Target, an SH3 domain-containing protein from Micrococcales: MRAQLTADHEVPDRAPLTVRPGDPVTVGDRDTEWPAFVFITAVNGCGWVPARHVDIDGAAGIVRTGYDTTELAARAGDVVELVAEDVESGWSWCRDAAGREGWVPNRVLARD

Starting binder, a nanobody numbered sequentially along its chain: QVQLVESGGGLVQAGGSLRLSCAASGYFNSNTAFGWFRQAPGKEREGVAAMTVSSDIPLYADSVKGRFTISRDKGKNTVYLQMDSLKPEDTATYYCAATDPDGRRGQFYQWGQGTQVTVSS

Folding the sequences together gives this model.
Amino acid sequence: MRAQLTADHEVPDRAPLTVRPGDPVTVGDRDTEWPAFVFITAVNGCGWVPARHVDIDGAAGIVRTGYDTTELAARAGDVVELVAEDVESGWSWCRDAAGREGWVPNRVLARD
Amino acid sequence: QVQLVESGGGLVQAGGSLRLSCAASGYFNSNTAFGWFRQAPGKEREGVAAMTVSSDIPLYADSVKGRFTISRDKGKNTVYLQMDSLKPEDTATYYCAATDPDGRRGQFYQWGQGTQVTVSS
């Protein structure tokens, strides 16, 4: 399925975080802009992951489902392939013409 | 912003111990995580231990579990790394690091200058 960006999506200059099932984490607050996301800290970094990906017990957590925080930079007017839509998080995993992949907010995607 | 100053490095014999300190000042909050990283010559920087301000739950790399202990003195805003049973493979520059207190960054972004740990055989 294809979509076109209605606004630029810029990616902050930071390394993405990848977590795997079984990884221990500490669990922080829910994101105010993206309520499906919770802040986690792992030994090698930190980031925002969907809360449903983590088995949460207070401030402790274990990753249940792997997650890659990589975002796809793109400009208004760019056409991307929608590989997977995550309605709960409000993001879609997209692939551009160069074969690069990453999350793009649904609010900047116009689809059929 | 948080500022970080490490101390406590040095030369030690295999099997010995060192305690690293990281004095933190400036702005941080309950979402901030402090971590220790290390980098040996010719190797990528790797995470060693981490702990958030909001919890006392330590996280460790597999290579140091049972030998290293991260802790925090909340009254002095100091993070420690107690390193016991040191091996020559632990030789590296050790860095204290902190995450963005506002939670917008995906990784550790503030770093100290580093302190050298050398473990002789």

The site spans several target strands and neighboring loops. Initially, the binder's CDR2 lies against target Pro24 to Thr26, Thr41, Ala42, Ala59 and Ala60, while CDR3 meets Arg14, Ala15 and Asn44 to Trp48. All structures and binding changes here are computed, and none is confirmed by measurement.

## T52I

Binder Thr52 in CDR2 rests on target Thr41. With T52I, predicted binding deteriorates versus the starting design. No reliable pose emerges, so contacts cannot explain the loss.

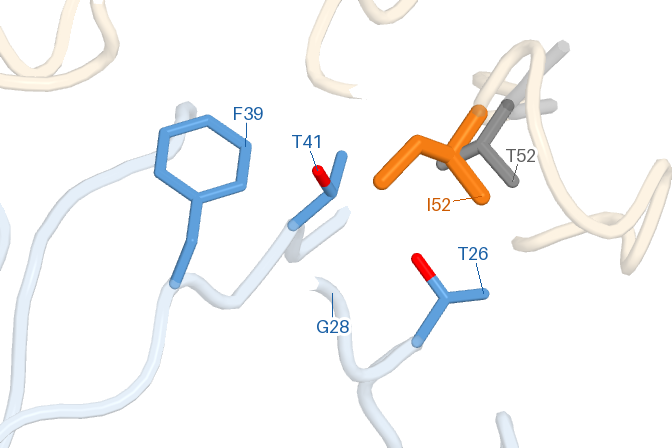
T52I near target Thr26, Phe39 and Thr41, with the old side chain gray, the new one orange and target residues blue. Throughout, dashed lines are the polar contacts of just the one model drawn; the text counts only contacts that most of the models share.

## T99V

Binder Thr99 in CDR3 lies against target Cys46. The computed call on T99V is favorable, making it the current lead. Valine keeps that contact, and a methyl replacing the hydroxyl may suit the nonpolar cysteine. The pose shifts: binder Pro101 reaches target Phe39, and binder Arg105 forms a salt bridge with Glu71.

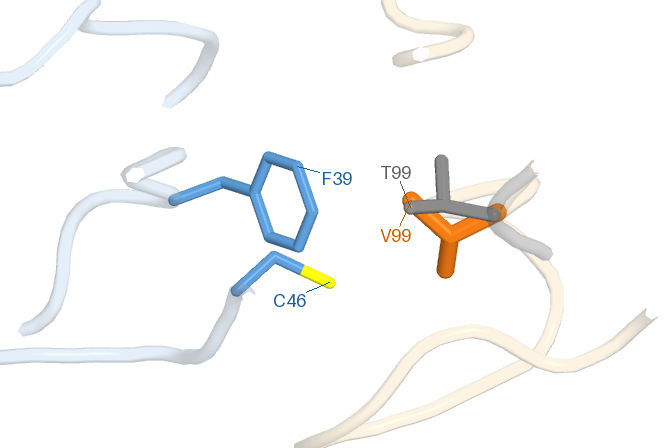
T99V with target Phe39 and Cys46.

## T52L+S55V+R104M

Binder Thr52 and Ser55 only graze the target near Thr26, while Arg104's backbone hydrogen-bonds to target Trp48. The combination is predicted to favor binding and becomes the current lead. Leu52 covers target Thr26 and Phe39, Val55 meets Ala59, and Met104 settles among target Trp34, Phe37, Trp48 and Trp91. Added hydrophobic contact probably helps, though the credit is shared.

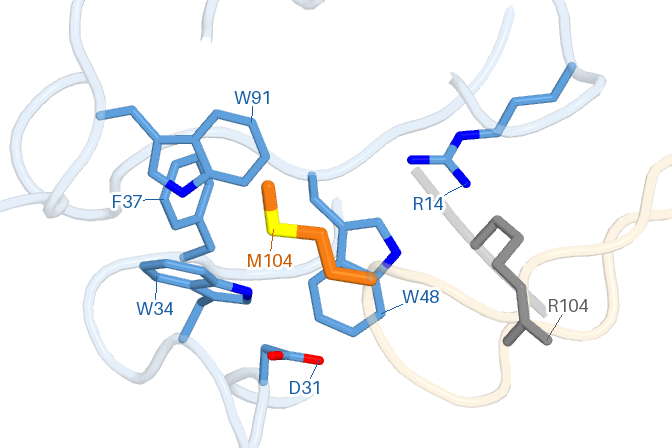
R104M, old binder overlaid on the new pose, with target Trp34, Phe37, Trp48 and Trp91.

## I57V+M104S+Y109D

Binder Ile57 touches target Thr26 and Ala59, Met104 occupies the aromatic cluster, and Tyr109 contacts Cys46. Predicted binding falls sharply versus the current lead. No dependable pose remains; trimming three hydrophobic contacts at once may cost too much.

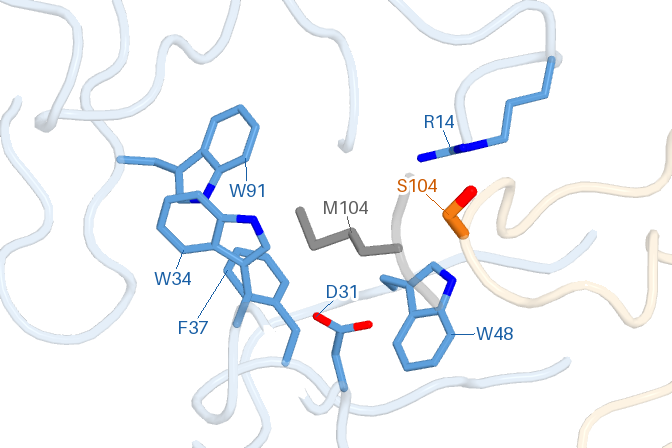
M104S, overlaid on the earlier pose, with target Trp34, Phe37, Trp48 and Trp91.

## L52E+L59I

Binder Leu52 covers target Thr26 and Phe39, and Leu59 lies across Pro24, Val25, Thr26 and Ala42. The computed call is strongly unfavorable, with no credible pose. Burying a charge beside Phe39 is plausibly costly, though isoleucine's different branching may also matter.

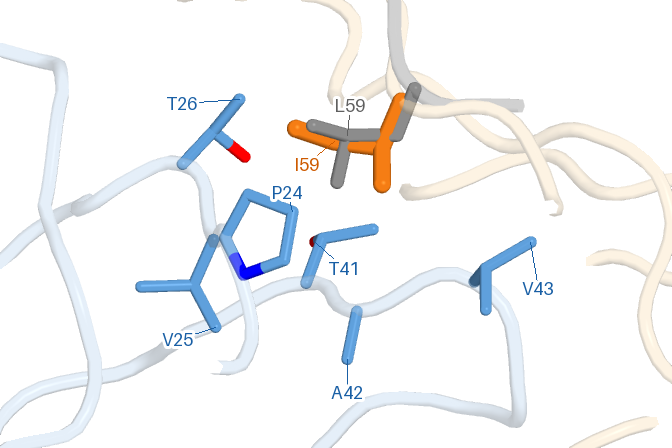
L59I with target Pro24, Val25, Thr26 and Ala42.

## V55S+I57V+F108Y

Binder Val55 and Ile57 share target Ala59, and Ile57 also touches Thr26; Phe108 has no stable partner. These replacements are predicted to disfavor binding. Tyr108 hydrogen-bonds to target Arg14 and Trp48, but binder Gln107 loses Arg14 and both smaller CDR2 residues retreat from Ala59. Those losses may outweigh the new bonds.

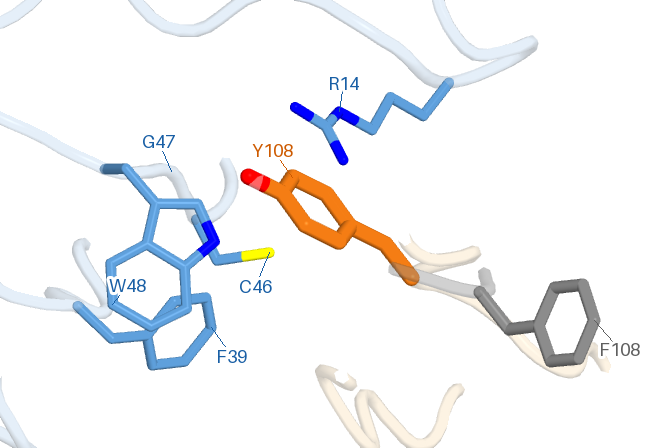
F108Y with target Arg14, Phe39, Cys46 and Trp48.

## L52I+F108Y

Binder Leu52 sits on target Thr26 and Phe39, while Phe108 lacks a lasting contact. Modelled binding deteriorates greatly. Ile52 keeps both partners and adds Thr41, which binder Ala33 loses, and Tyr108 merely brushes Arg14. The contacts hardly explain so large a drop, though both Ile52 mutants hint that its shape fits poorly.

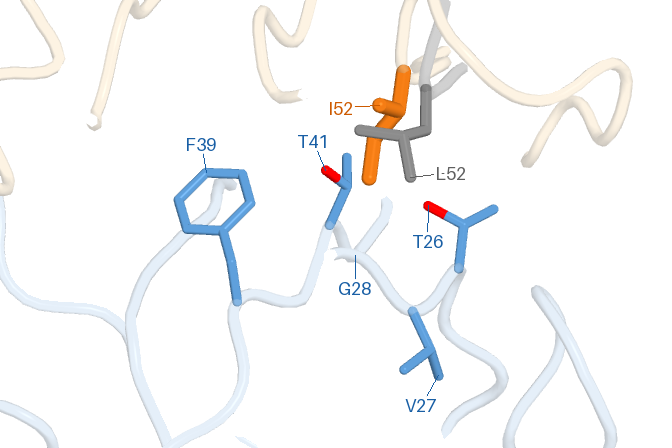
L52I with target Thr26, Phe39 and Thr41.

## L52Q+R105N+Q107I

Binder Leu52 contacts target Thr26 and Phe39, Arg105 pairs with Glu71 and touches Pro12, and Gln107 leans on Arg14. The predicted effect is unfavorable. Gln52 hydrogen-bonds to Thr26 but leaves Phe39, while Asn105 and Ile107 make only glancing contact. Losing the salt bridge and nonpolar packing is the likely cost.

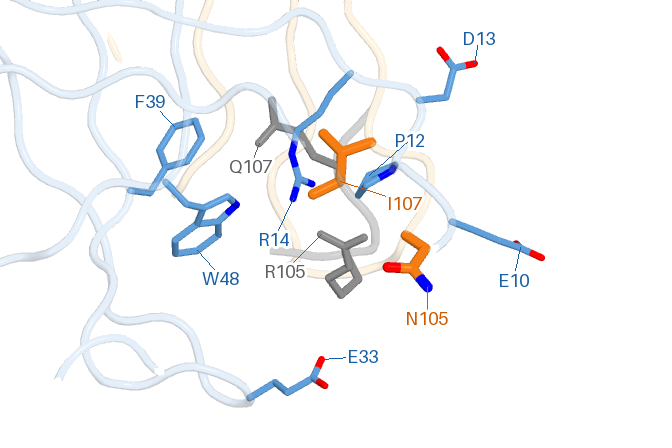
R105N+Q107I with target Glu10, Pro12, Arg14 and Trp48.

## M104S+Q107N+Y109D

Binder Met104 fills the aromatic cluster, Gln107 touches target Arg14, and Tyr109 touches Cys46. This mutant is computed to favor binding and becomes the current lead. Ser104 hydrogen-bonds to Arg14, Asp109 forms a salt bridge with it, and Asn107 bonds to the target backbone at Ala15, Pro16 and Cys46. This polar network apparently outweighs the lost aromatic packing. M104S+Y109D fared badly alongside I57V, so its effect seems to depend on the accompanying replacement.

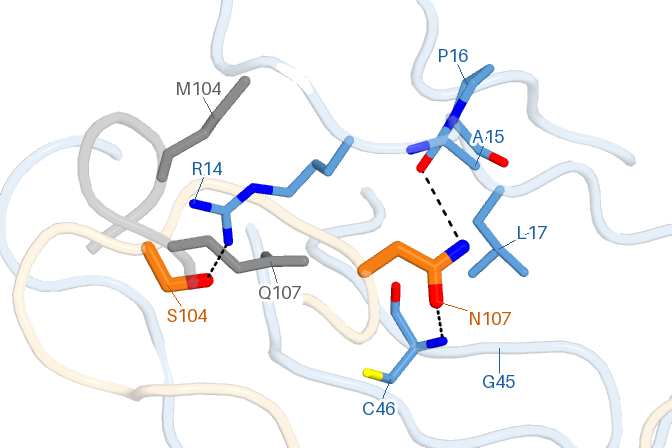
Q107N+M104S, old binder overlaid on the new pose, with target Arg14, Ala15, Pro16 and Cys46.

## S30Y+G106N

Binder Ser30 in CDR1 skims target Asp29, and Gly106 lies loosely near Arg14 and Cys46 to Trp48. Predicted binding deteriorates versus the current lead. Tyr30 meets Asp29 and Asn106 bonds to Arg14, but binder Asn107 loses its backbone-to-backbone bond with Cys46. The loop may need glycine's flexibility.

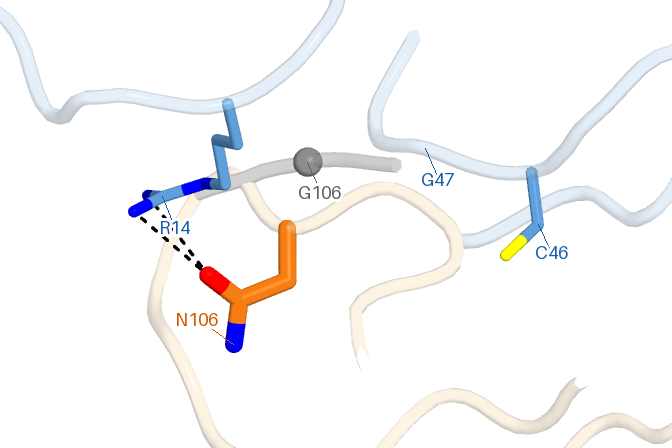
G106N with target Arg14, Cys46 and Gly47.

## A50F+L52E+S104E

Binder Ala50 sits just off target Thr41 to Val43, Leu52 touches Phe39, and Ser104 bonds to Arg14. The computed verdict is strongly unfavorable. No reliable pose appears, as with the earlier Glu52 mutant; buried charge or crowding by Phe50 could be responsible.

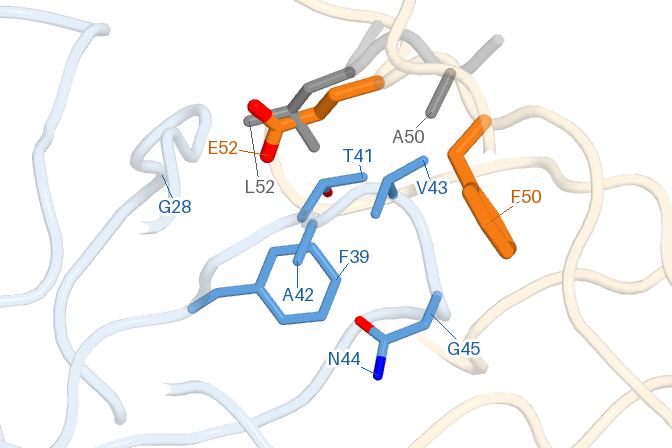
A50F+L52E with target Phe39, Thr41, Ala42 and Val43.

## N31H+M51G+L59S

Binder Asn31 grazes target Asp29 and Phe39, Met51 grazes Thr41, and Leu59 spans Pro24 to Thr26 and Ala42. The set is expected to disfavor binding. His31 gains a hydrogen bond to Asp29, but Ser59 reaches only Val43. Uncovering leucine's patch probably hurts, and Gly51 may loosen CDR2.

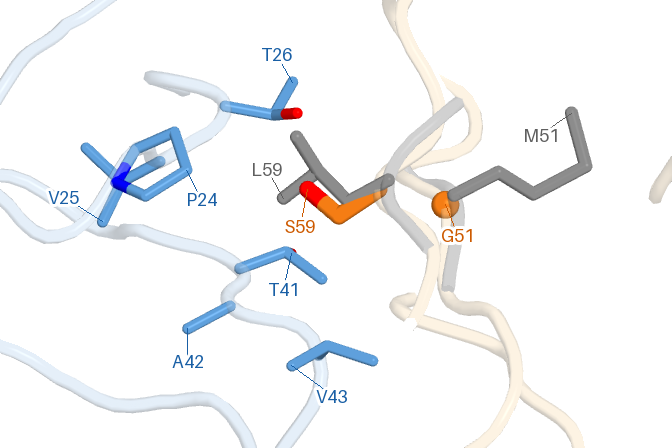
L59S+M51G with target Pro24, Val25, Thr41 and Val43.

## L52F+R105L+D109N

Binder Leu52 rests on target Phe39, while Arg105 and Asp109 form salt bridges with Glu71 and Arg14, respectively. Modelled binding drops steeply, and no trustworthy pose results. Removing both charge pairs is a likely cause, and phenylalanine may be too bulky at 52.

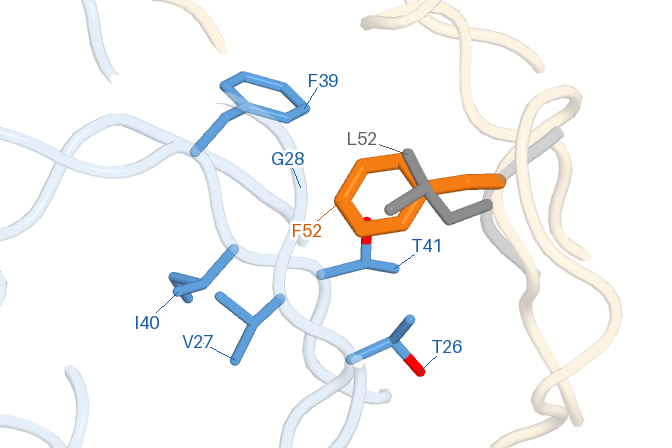
L52F with target Thr26, Phe39 and Thr41.

## R105G+F108N

Binder Arg105 engages target Glu10, Pro12 and Glu71, and Phe108 covers Gly45 and Cys46. The prediction is strongly unfavorable. Gly105 holds no steady contact, and Asn108 bonds to the backbone of target Asp13 instead. Binder Ser104 and Asn107 also lose hydrogen bonds, suggesting that the replaced side chains help position the whole loop.

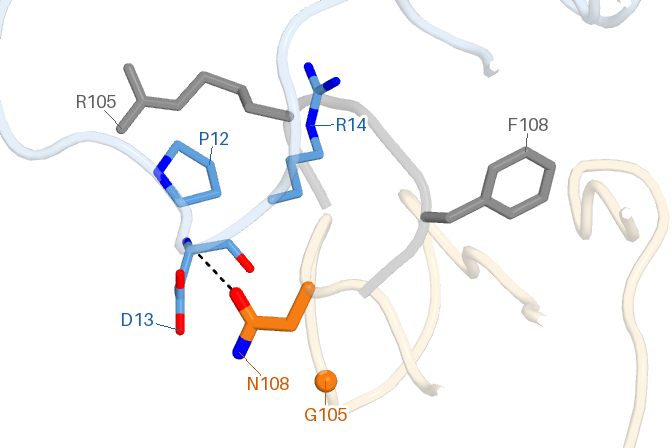
R105G+F108N, old binder overlaid on the new pose, with target Pro12, Asp13 and Arg14.

## I57R+G106P+D109N

Binder Ile57 contacts target Thr26, Ala59 and Ala60, Gly106 hovers near Phe39 and Trp48, and Asp109 pairs with Arg14. These replacements heavily disfavor binding in the prediction. Arg57 hydrogen-bonds to Val25 and Thr26, and Pro106 presses against Phe39 and Trp48, but neutral Asn109 nearly lets go of Arg14. The lost salt bridge or a stiffer loop may outweigh the gains.

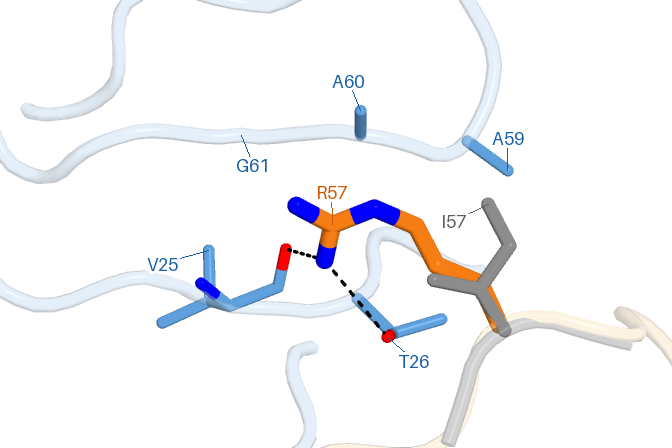
I57R with target Val25, Thr26, Ala59 and Ala60.

## I57V+F108Y

Binder Ile57 lies on target Thr26, Ala59 and Ala60, and Phe108 on Gly45 and Cys46. Predicted binding improves, and this mutant becomes the current lead. Both positions keep their partners, and Val57 adds a backbone hydrogen bond to Thr26, perhaps because the shorter side chain allows a closer approach. Both replacements appeared in poorer mutants, so retaining Val55 or having the remodelled CDR3 may matter.

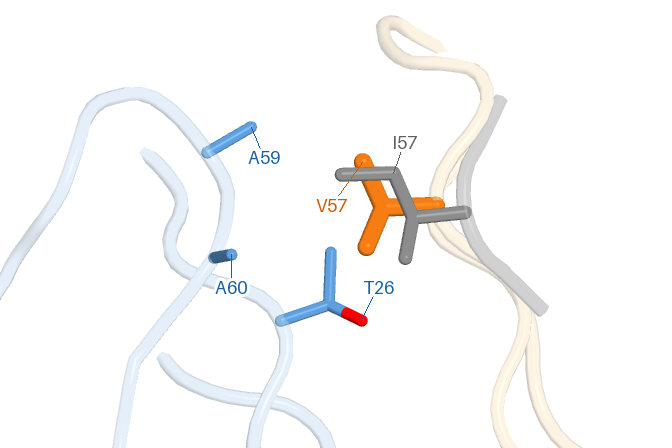
I57V with target Thr26, Ala59 and Ala60.

## V57T+L59S+D109E

Binder Val57 contacts target Thr26, Ala59 and Ala60, Leu59 covers Pro24, Val25 and Ala42, and Asp109 pairs with Arg14. The computed call is strongly unfavorable. Glu109 preserves the salt bridge, but Thr57 and Ser59 only brush Thr26, pointing to lost hydrophobic packing in CDR2.

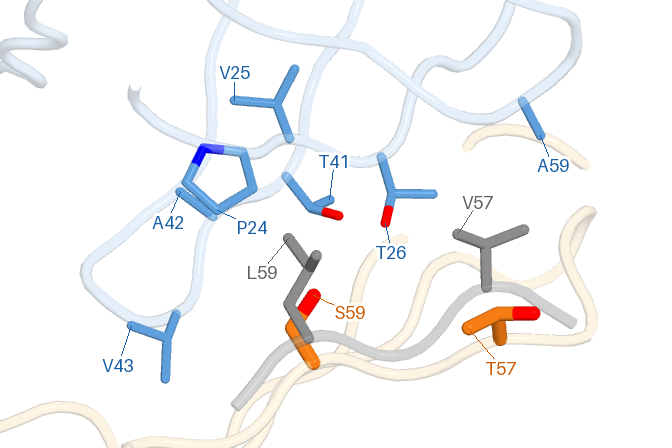
L59S+V57T with target Pro24, Val25, Thr26 and Ala42.

## What the target favors

The best design carries T52L+S55V+I57V+T99V+R104S+Q107N+F108Y+Y109D and is predicted to bind far better than the start, with a confidently modelled interface.

Final sequence: QVQLVESGGGLVQAGGSLRLSCAASGYFNSNTAFGWFRQAPGKEREGVAAMLVSVDVPLYADSVKGRFTISRDKGKNTVYLQMDSLKPEDTATYYCAAVDPDGSRGNYDQWGQGTQVTVSS

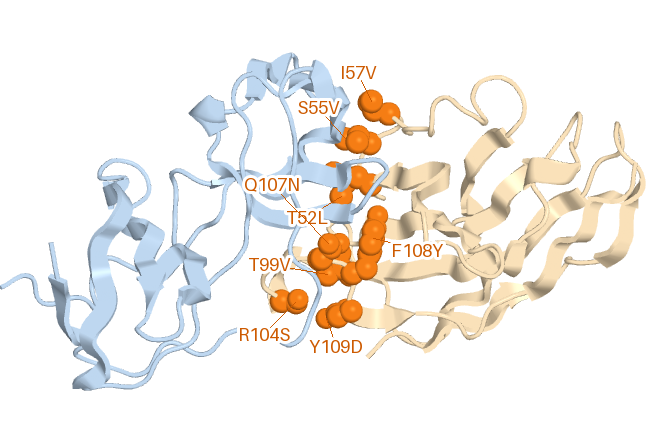
The final complex, target pale blue and binder pale orange, with side chains that differ from the start as orange spheres.

The predictions favor aliphatic side chains in CDR2: Leu52 on target Thr26, Phe39 and Thr41, valines at 55 and 57 around Ala59, and Leu59 over Pro24, Val25 and Ala42.

In CDR3 they favor Val99 and an aromatic residue at 108 against target Cys46, with Pro101 on Phe39 and Trp48. Polar contacts complete the interface: binder Ser104 and an acidic residue at 109 engage target Arg14, Asn107 bonds to the backbone of Ala15 and Cys46, and Arg105 pairs with Asp31 and Glu71.

The predictions argue against polar or charged replacements in the CDR2 patch, isoleucine or phenylalanine at 52, replacing Gly106, and removing the charge at 105 or 109. Most of these were tried only in combination, so their individual effects remain inferences.